# Tuning a minibinder against an MPN domain-containing protein

The target was an MPN domain-containing protein from Chloroflexota.

Target sequence, possibly a single domain of the protein: MESLKLLRRHLQEMQDHIFQNLPEEACGMLGGRENQVNVVIPITNQAHSPVRYYMEPVEMLKAFEWLEEIQMEMIATFHSHPLGPLQPSETDIQEFAYPGTAMLIWSPVYENHWDVKGFIIEGSDYREIPLIVLES

Starting minibinder sequence: MSLEEAIAEAFRFFFSLGDEKAMEALLEFLEDVTLEEAVEKFREQDVDVDDEDDEDLLRRFVPVMKNQLRKMLRRLRRR

Predicted starting complex, target first:
């Protein structure tokens, strides 16, 4: 995957979920086809922590079932780092990298201004990919 | 361990580690598994499968895991 395409409303949906859960990390799944995001699936962070996340497993199972029903796949995950940084942690690389799946990370970068970046995890490393924001 | 915890560990262990051989072995087992065999396998690993709600959850988990294993294996082989 060289880029991820999503709509401005998908960004807003992720941001709303993240802000509703502050100061804890928030997480979820992005469903779509190929590299086009079509749905945002917020998932409960069972860790209830500002520095860790753990997707609620029954919610993940139900999300996968629903994606199959609508003929889509999980093409990305997203989560927040309320305390920074705007990059994958060692834990993110080792425990939450799914093959062929982008990892989106949201973090404050300047005085409560939040940004988001997309990454592909490759072994013990990662590379950033462009997020292409399309008009609705 | 609860069945919910075992499901979470299955998603994390088999997908996050990128172990193609482990994914292939699990997929091969799941292709022909009956519900009763799956229940027995989880119980052998001290996973609580105690009631009808647990059995329903496991019945739903098997096809989901199979589908995700196929997708992840396809993606690993394209790297």

All structures and binding outcomes here were predicted by computation, and none was measured.

## Trial 1: Val33Glu

The binder's Val33 sat in a loop with no lasting target contact. When Val33Glu was introduced into the reference (the best design so far, here the starting one), predicted binding weakened. The glutamate made no steady contact either. Elsewhere, binder Phe15 gained a backbone hydrogen bond with target Ala97, and binder Asn67 left target Glu68, but these shifts did not clearly explain the loss.

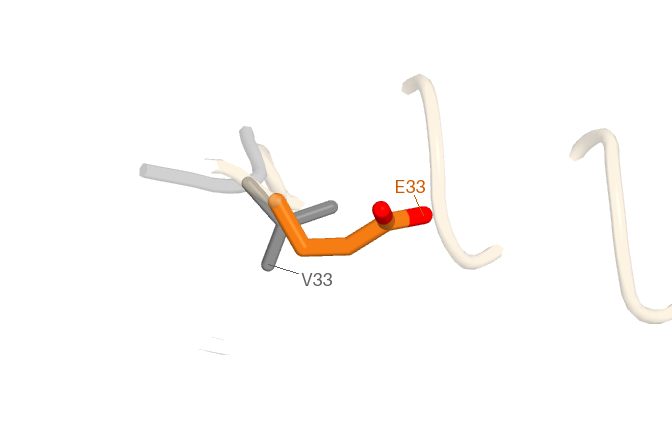
Val33Glu, with the old side chain gray and the new one orange; target residues, blue in close-ups, are too distant to appear here. In every panel, a dashed line is a polar contact in that particular model; only those that persist from model to model count as bonds in the text.

## Trial 2: Arg12Gln + Met23Ile + Asn67Arg + Leu76Val

On the binder, Arg12 in helix 1 touched target Glu95, while Asn67 and Leu76 in helix 4 met target Glu68 and Pro99, respectively. Met23 in helix 2 had no steady partner. Applied to the reference, the set was predicted to strongly disfavor binding. The complex could not be modelled reliably, and no single change could be blamed.

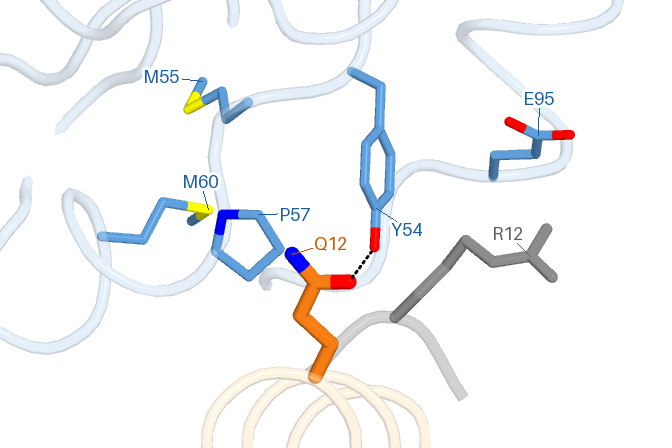
Arg12Gln, with target Tyr54, Met55, Pro57, Met60 and Glu95.

## Trial 3: Leu57His

Leu57, in the binder's helix 4, rested against target Val58 and Leu61. The predicted effect of Leu57His was a decrease in binding. Histidine held neither contact, and binder Val64 also lost target Leu61. A polar ring probably suited this greasy patch less well than leucine, despite new hydrogen bonds elsewhere.

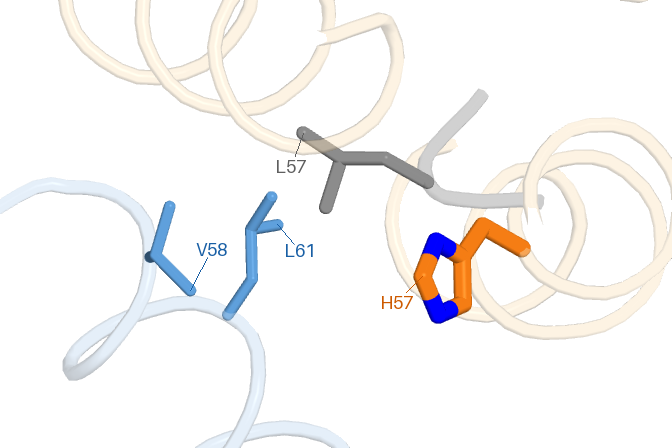
Leu57His, with target Val58 and Leu61.

## Trial 4: Phe15Tyr

The binder's Phe15, in helix 1, lay against target Tyr98. The binder bearing Phe15Tyr was predicted to engage the target less tightly than the reference did. Its tyrosine met target Ala97 instead, suggesting that the added hydroxyl could not be accommodated where the plain ring had sat.

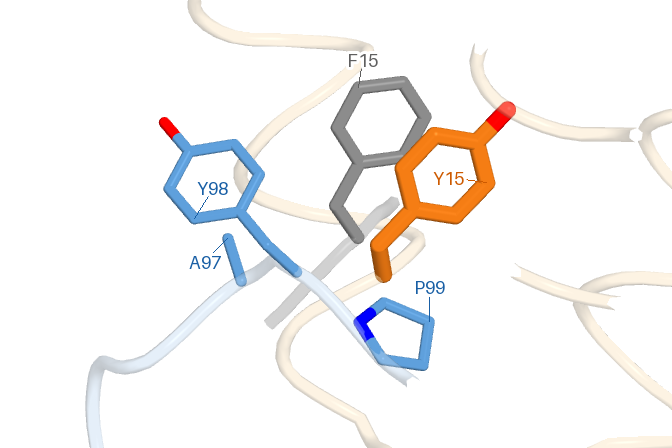
Phe15Tyr, with target Ala97, Tyr98 and Pro99.

## Trial 5: Glu9Gln + Phe11Trp + Met23Arg + Leu76Phe

In the binder's helix 1, Glu9 grazed target Tyr54, and Phe11 leaned on target Leu61 and Phe64. Binder Met23 lacked a steady contact, and Leu76 touched target Pro99. With these changes introduced, modelled binding weakened.

Tryptophan kept the old contacts, added target Pro57 and Met60, and hydrogen-bonded to the Pro57 backbone. Binder Arg23 bonded to the backbone of target Ala97, Phe76 stayed on target Pro99, and Gln9 had no steady partner. The richer contacts did not explain the decline, though the larger side chains may have strained the fit.

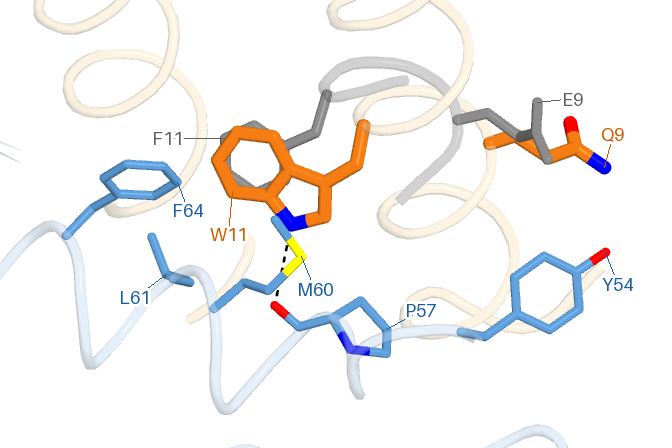
Phe11Trp and Glu9Gln, with target Tyr54, Pro57, Met60, Leu61 and Phe64.

## Trial 6: Arg79Gln

Arg79, at the binder's C-terminus, had no persistent target contact. Applied to the reference, Arg79Gln was binding-neutral in the prediction and was not kept. Glutamine found no partner either, so this position probably contributed little.

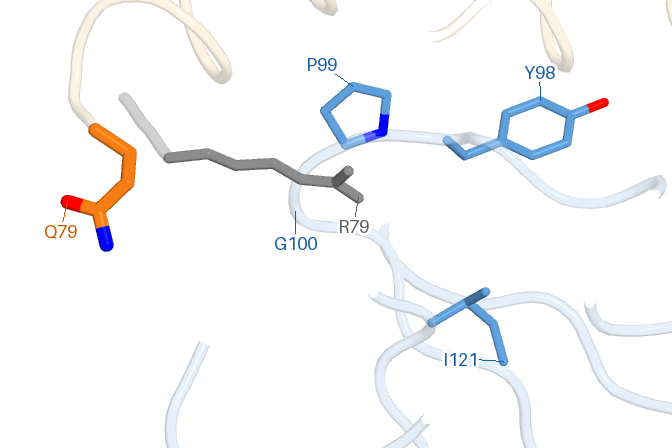
Arg79Gln, with target Tyr98, Pro99, Gly100 and Ile121.

## Trial 7: Ser16Ile + Arg60Asp + Gln68Ile + Arg75Asn

Binder Ser16, in helix 1, hydrogen-bonded to the backbone of target Glu95. In helix 4, Arg60 formed a salt bridge with target Glu65, and Gln68 touched target Phe64. Binder Arg75 paired with target Glu73 and hydrogen-bonded to the target's Thr101 and its backbone at Met74 and Pro99.

The computed result was a large decrease in binding, with no dependable bound structure. Placing an acid near target Glu65 and dismantling the Arg75 network were plausible causes, but neither was tested alone.

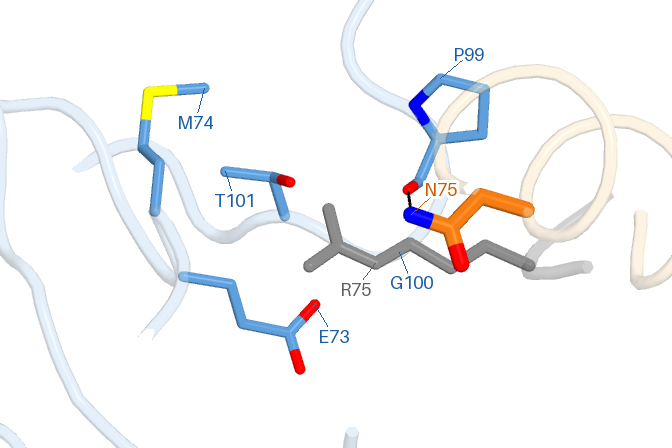
Arg75Asn, with target Glu73, Met74, Pro99, Gly100 and Thr101.

## Trial 8: Phe61Met

The binder's Phe61, in helix 4, contacted the target's Leu61. The binder bearing Phe61Met was expected to hold the target less tightly than the reference did. Methionine touched target Leu61 and Glu65, but the binder shifted, gaining some contacts while its Ala8 left target Tyr54 and its Val64 left target Leu61. The rigid ring may have helped seat the helices.

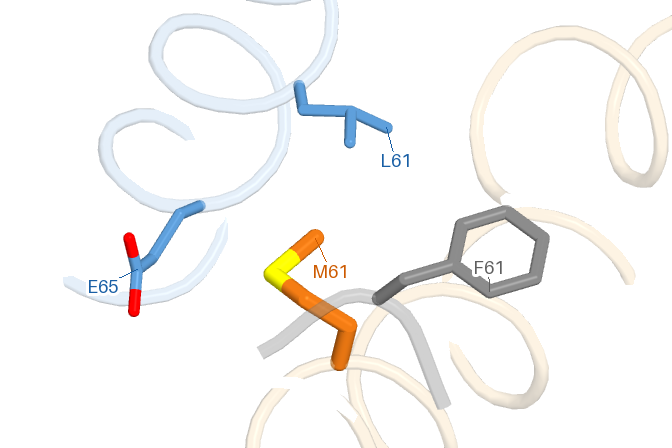
Phe61Met, with target Leu61 and Glu65.

## Trial 9: Ala8Ile

Ala8, in the binder's helix 1, nestled against target Tyr54 and Pro57. When Ala8Ile was introduced, predicted binding weakened sharply. Isoleucine reached target Pro57, Met60 and Leu61, while binder Arg75 lost its hold on target Pro99. Extra bulk in this tight spot probably levered another part of the interface apart.

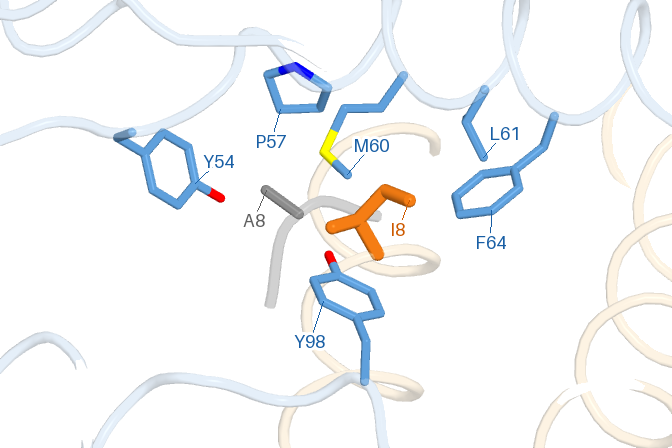
Ala8Ile, with target Tyr54, Pro57, Met60, Leu61, Phe64 and Tyr98.

## Trial 10: Ser16Glu

Binder Ser16 lay against target Glu95 and hydrogen-bonded to its backbone. Applied to the reference, Ser16Glu disfavored binding in the model. The glutamate made no stable contact, likely because it could not donate serine's hydrogen bond and brought negative charge toward another acid.

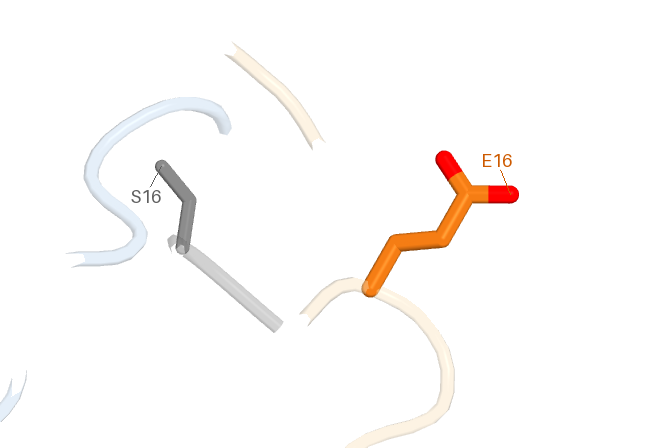
Ser16Glu, with the old binder laid onto the new pose and no target residue near enough to draw.

## Trial 11: Arg12Gln

Binder Arg12 touched target Glu95 without forming a salt bridge. The predicted effect of Arg12Gln alone was an increase in binding, and this design replaced the start as the reference.

Glutamine kept the contact and added a hydrogen bond to the Glu95 backbone. Binder Phe15 gained target Phe64 and a backbone bond with target Ala97, and binder Gln68 bonded to target Tyr98. The shorter, neutral side chain apparently let helix 1 settle more snugly, a benefit masked by the accompanying changes in trial 2.

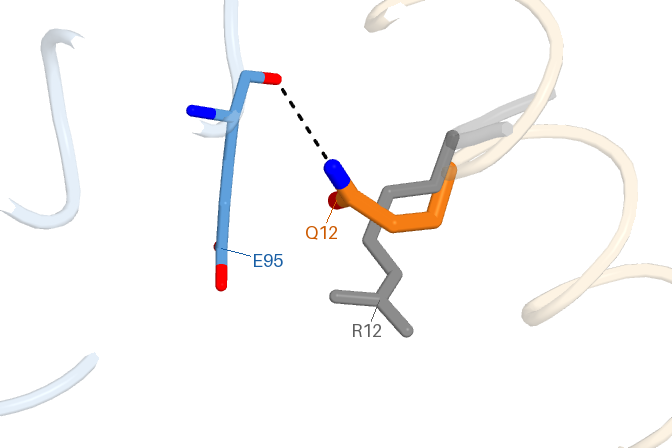
Arg12Gln, with target Glu95.

## Trial 12: Gly18Ser

Gly18, in the loop after the binder's helix 1, only brushed target Ala97. The binder bearing Gly18Ser was predicted to engage the target more tightly than the reference, and took its place. Serine's own contact remained marginal, but binder Phe15 gained target Met74, and binder Ser16 settled against target Glu95. The benefit was probably indirect, perhaps from a less flexible loop.

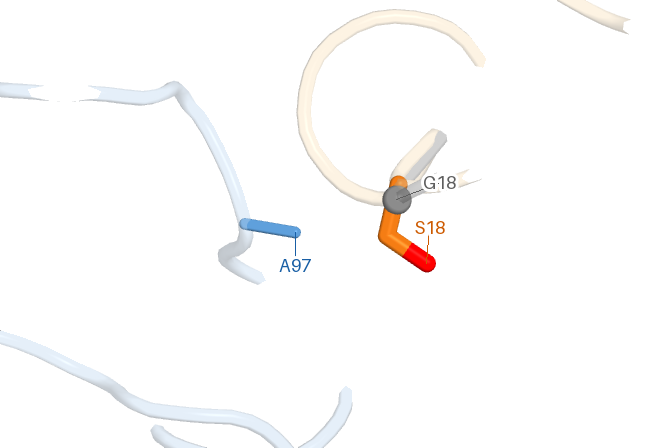
Gly18Ser, with target Ala97.

## Trial 13: Val64Trp

Val64, in the binder's helix 4, fitted against target Leu61 and Phe64. When Val64Trp was introduced, computed binding became far weaker, and no trustworthy bound arrangement emerged. Tryptophan was most likely too large for the space between the binder and target helices.

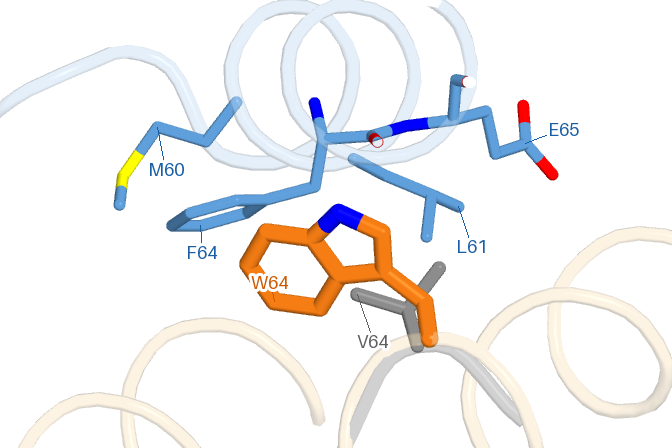
Val64Trp laid onto the earlier design's pose, with target Met60, Leu61, Phe64 and Glu65.

## Trial 14: Ser18Tyr + Asn67Leu + Met72Gly + Arg74Lys

Binder Ser18 and Asn67 skimmed target Ala97 and Glu68, respectively. In helix 4, binder Met72 covered target Tyr98 and Pro99, and Arg74 formed a salt bridge with target Glu73. Applied together, the changes strongly disfavored predicted binding.

On the binder, Tyr18 reached target Ala97 and Gly123, and Leu67 met target Glu68, but Lys74 lost the salt bridge and Gly72 offered only a backbone hydrogen bond to target Tyr98. Glycine may have left a cavity and loosened the helix, although its effect was not isolated.

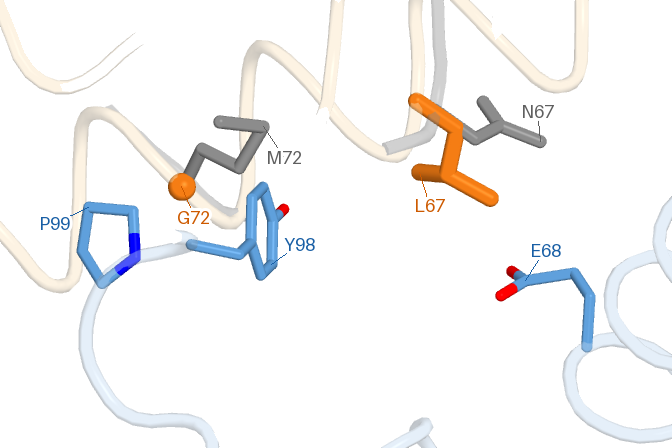
Met72Gly and Asn67Leu, with target Glu68, Tyr98 and Pro99.

## Trial 15: Ala8Gly + Pro63Lys + Asn67Arg + Lys71Ile

Binder Ala8 touched target Pro57. In helix 4, Pro63 had no steady partner, Asn67 grazed target Glu68, and Lys71 formed a salt bridge with that glutamate while touching target Glu73. The computed result was an increase in binding, and all four changes joined the reference.

The binder's Gly8 backbone hydrogen-bonded to target Tyr54, and its Lys63 just reached target Glu68. Arg67 lay along that glutamate and bonded to the backbone of target Met72, while Ile71 rested on target Glu73 and Tyr98. These gains, and removing a proline from a helix, may have outweighed lost contacts with target Pro57, Val58 and Leu61. No change could be credited individually.

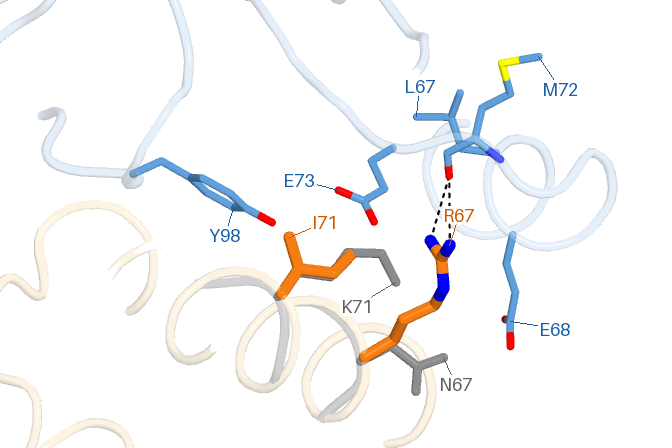
Lys71Ile and Asn67Arg, with target Leu67, Glu68, Met72, Glu73 and Tyr98.

## Trial 16: Gln12Ala + Ser16Thr + Leu76Val + Arg78Glu

Binder Gln12 hydrogen-bonded to target Glu95, and Ser16 lightly touched target Glu95 and Ala97. In helix 4, Leu76 met target Pro99, and Arg78 paired with target Glu34. The binder bearing these changes was predicted to engage the target about as tightly as the reference, which was retained.

Binder Ala12 and Glu78 had no steady partners, but Thr16 pressed against target Glu95, Val76 kept target Pro99, and binder Phe61 regained target Leu61. Gains and losses may have cancelled.

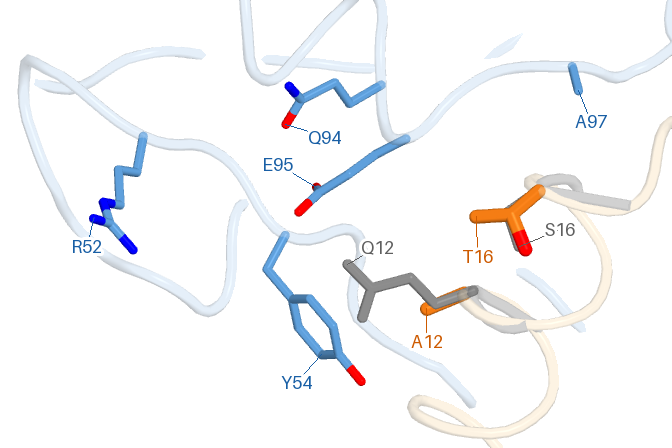
Ser16Thr and Gln12Ala, with target Arg52, Tyr54, Gln94, Glu95 and Ala97.

## Trial 17: Glu9Leu

Binder Glu9 made only glancing contact with target Tyr54. When Glu9Leu was introduced, predicted binding was essentially unchanged, and the change was not kept. Leucine hydrogen-bonded to Tyr54 through its backbone, suggesting that the side chain mattered little.

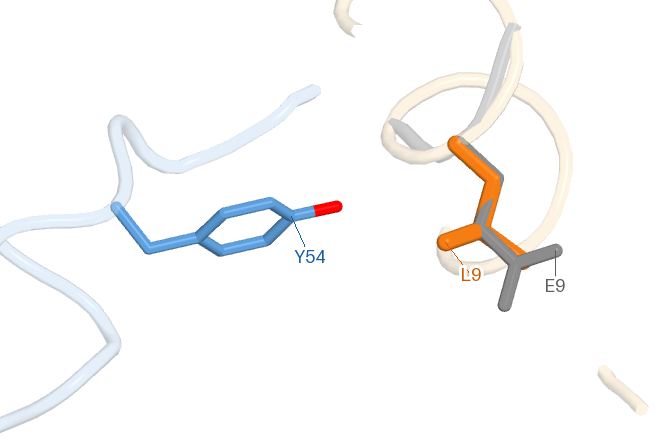
Glu9Leu, with target Tyr54.

## What this target wants from a binder

The best design came from trial 15 and carried Ala8Gly + Arg12Gln + Gly18Ser + Pro63Lys + Asn67Arg + Lys71Ile. It was predicted to bind far better than the start, with a confidently modelled interface.

Final sequence: MSLEEAIGEAFQFFFSLSDEKAMEALLEFLEDVTLEEAVEKFREQDVDVDDEDDEDLLRRFVKVMKRQLRIMLRRLRRR

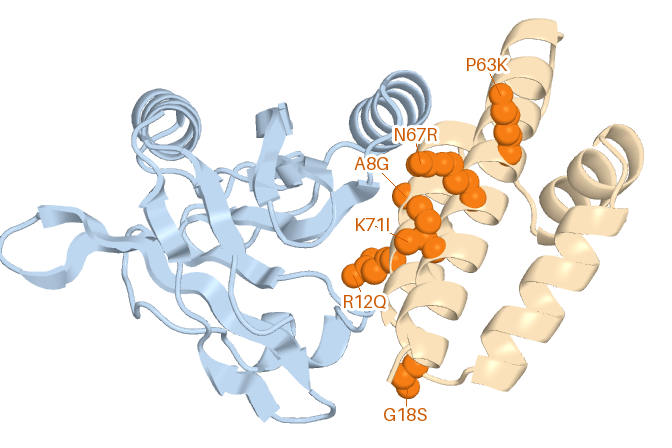
The final complex, with the target pale blue, the binder pale orange and side chains that differ from the start as orange spheres.

The predictions favored a closely fitted hydrophobic core on binder helices 1 and 4. Binder Phe11, Phe15, Leu57 and Val64 covered the target's Met60, Leu61 and Phe64 patch, while binder Ile71, Met72 and Leu76 covered its Tyr98 and Pro99 loop. Phenylalanine fared better than tyrosine at binder position 15 and better than methionine at 61. Position 8 appeared to need a small residue, and 64 a compact one.

Around that core, the models favored polar partners for the target's acids and exposed backbone. Binder Gln12, facing target Glu95, and Ser18, in the adjoining loop, each helped as single changes. Binder arginines at 60, 67, 74, 75 and 78 faced target glutamates, with Arg75 also bonding to the target's backbone, though their separate contributions were untested.

The predictions argued against bulk at binder positions 8 and 64, histidine at 57, and glutamate at 16 or 33. More tentatively, because these came only in combination with other changes, they also argued against giving up the binder's Arg60, Met72 or Arg75.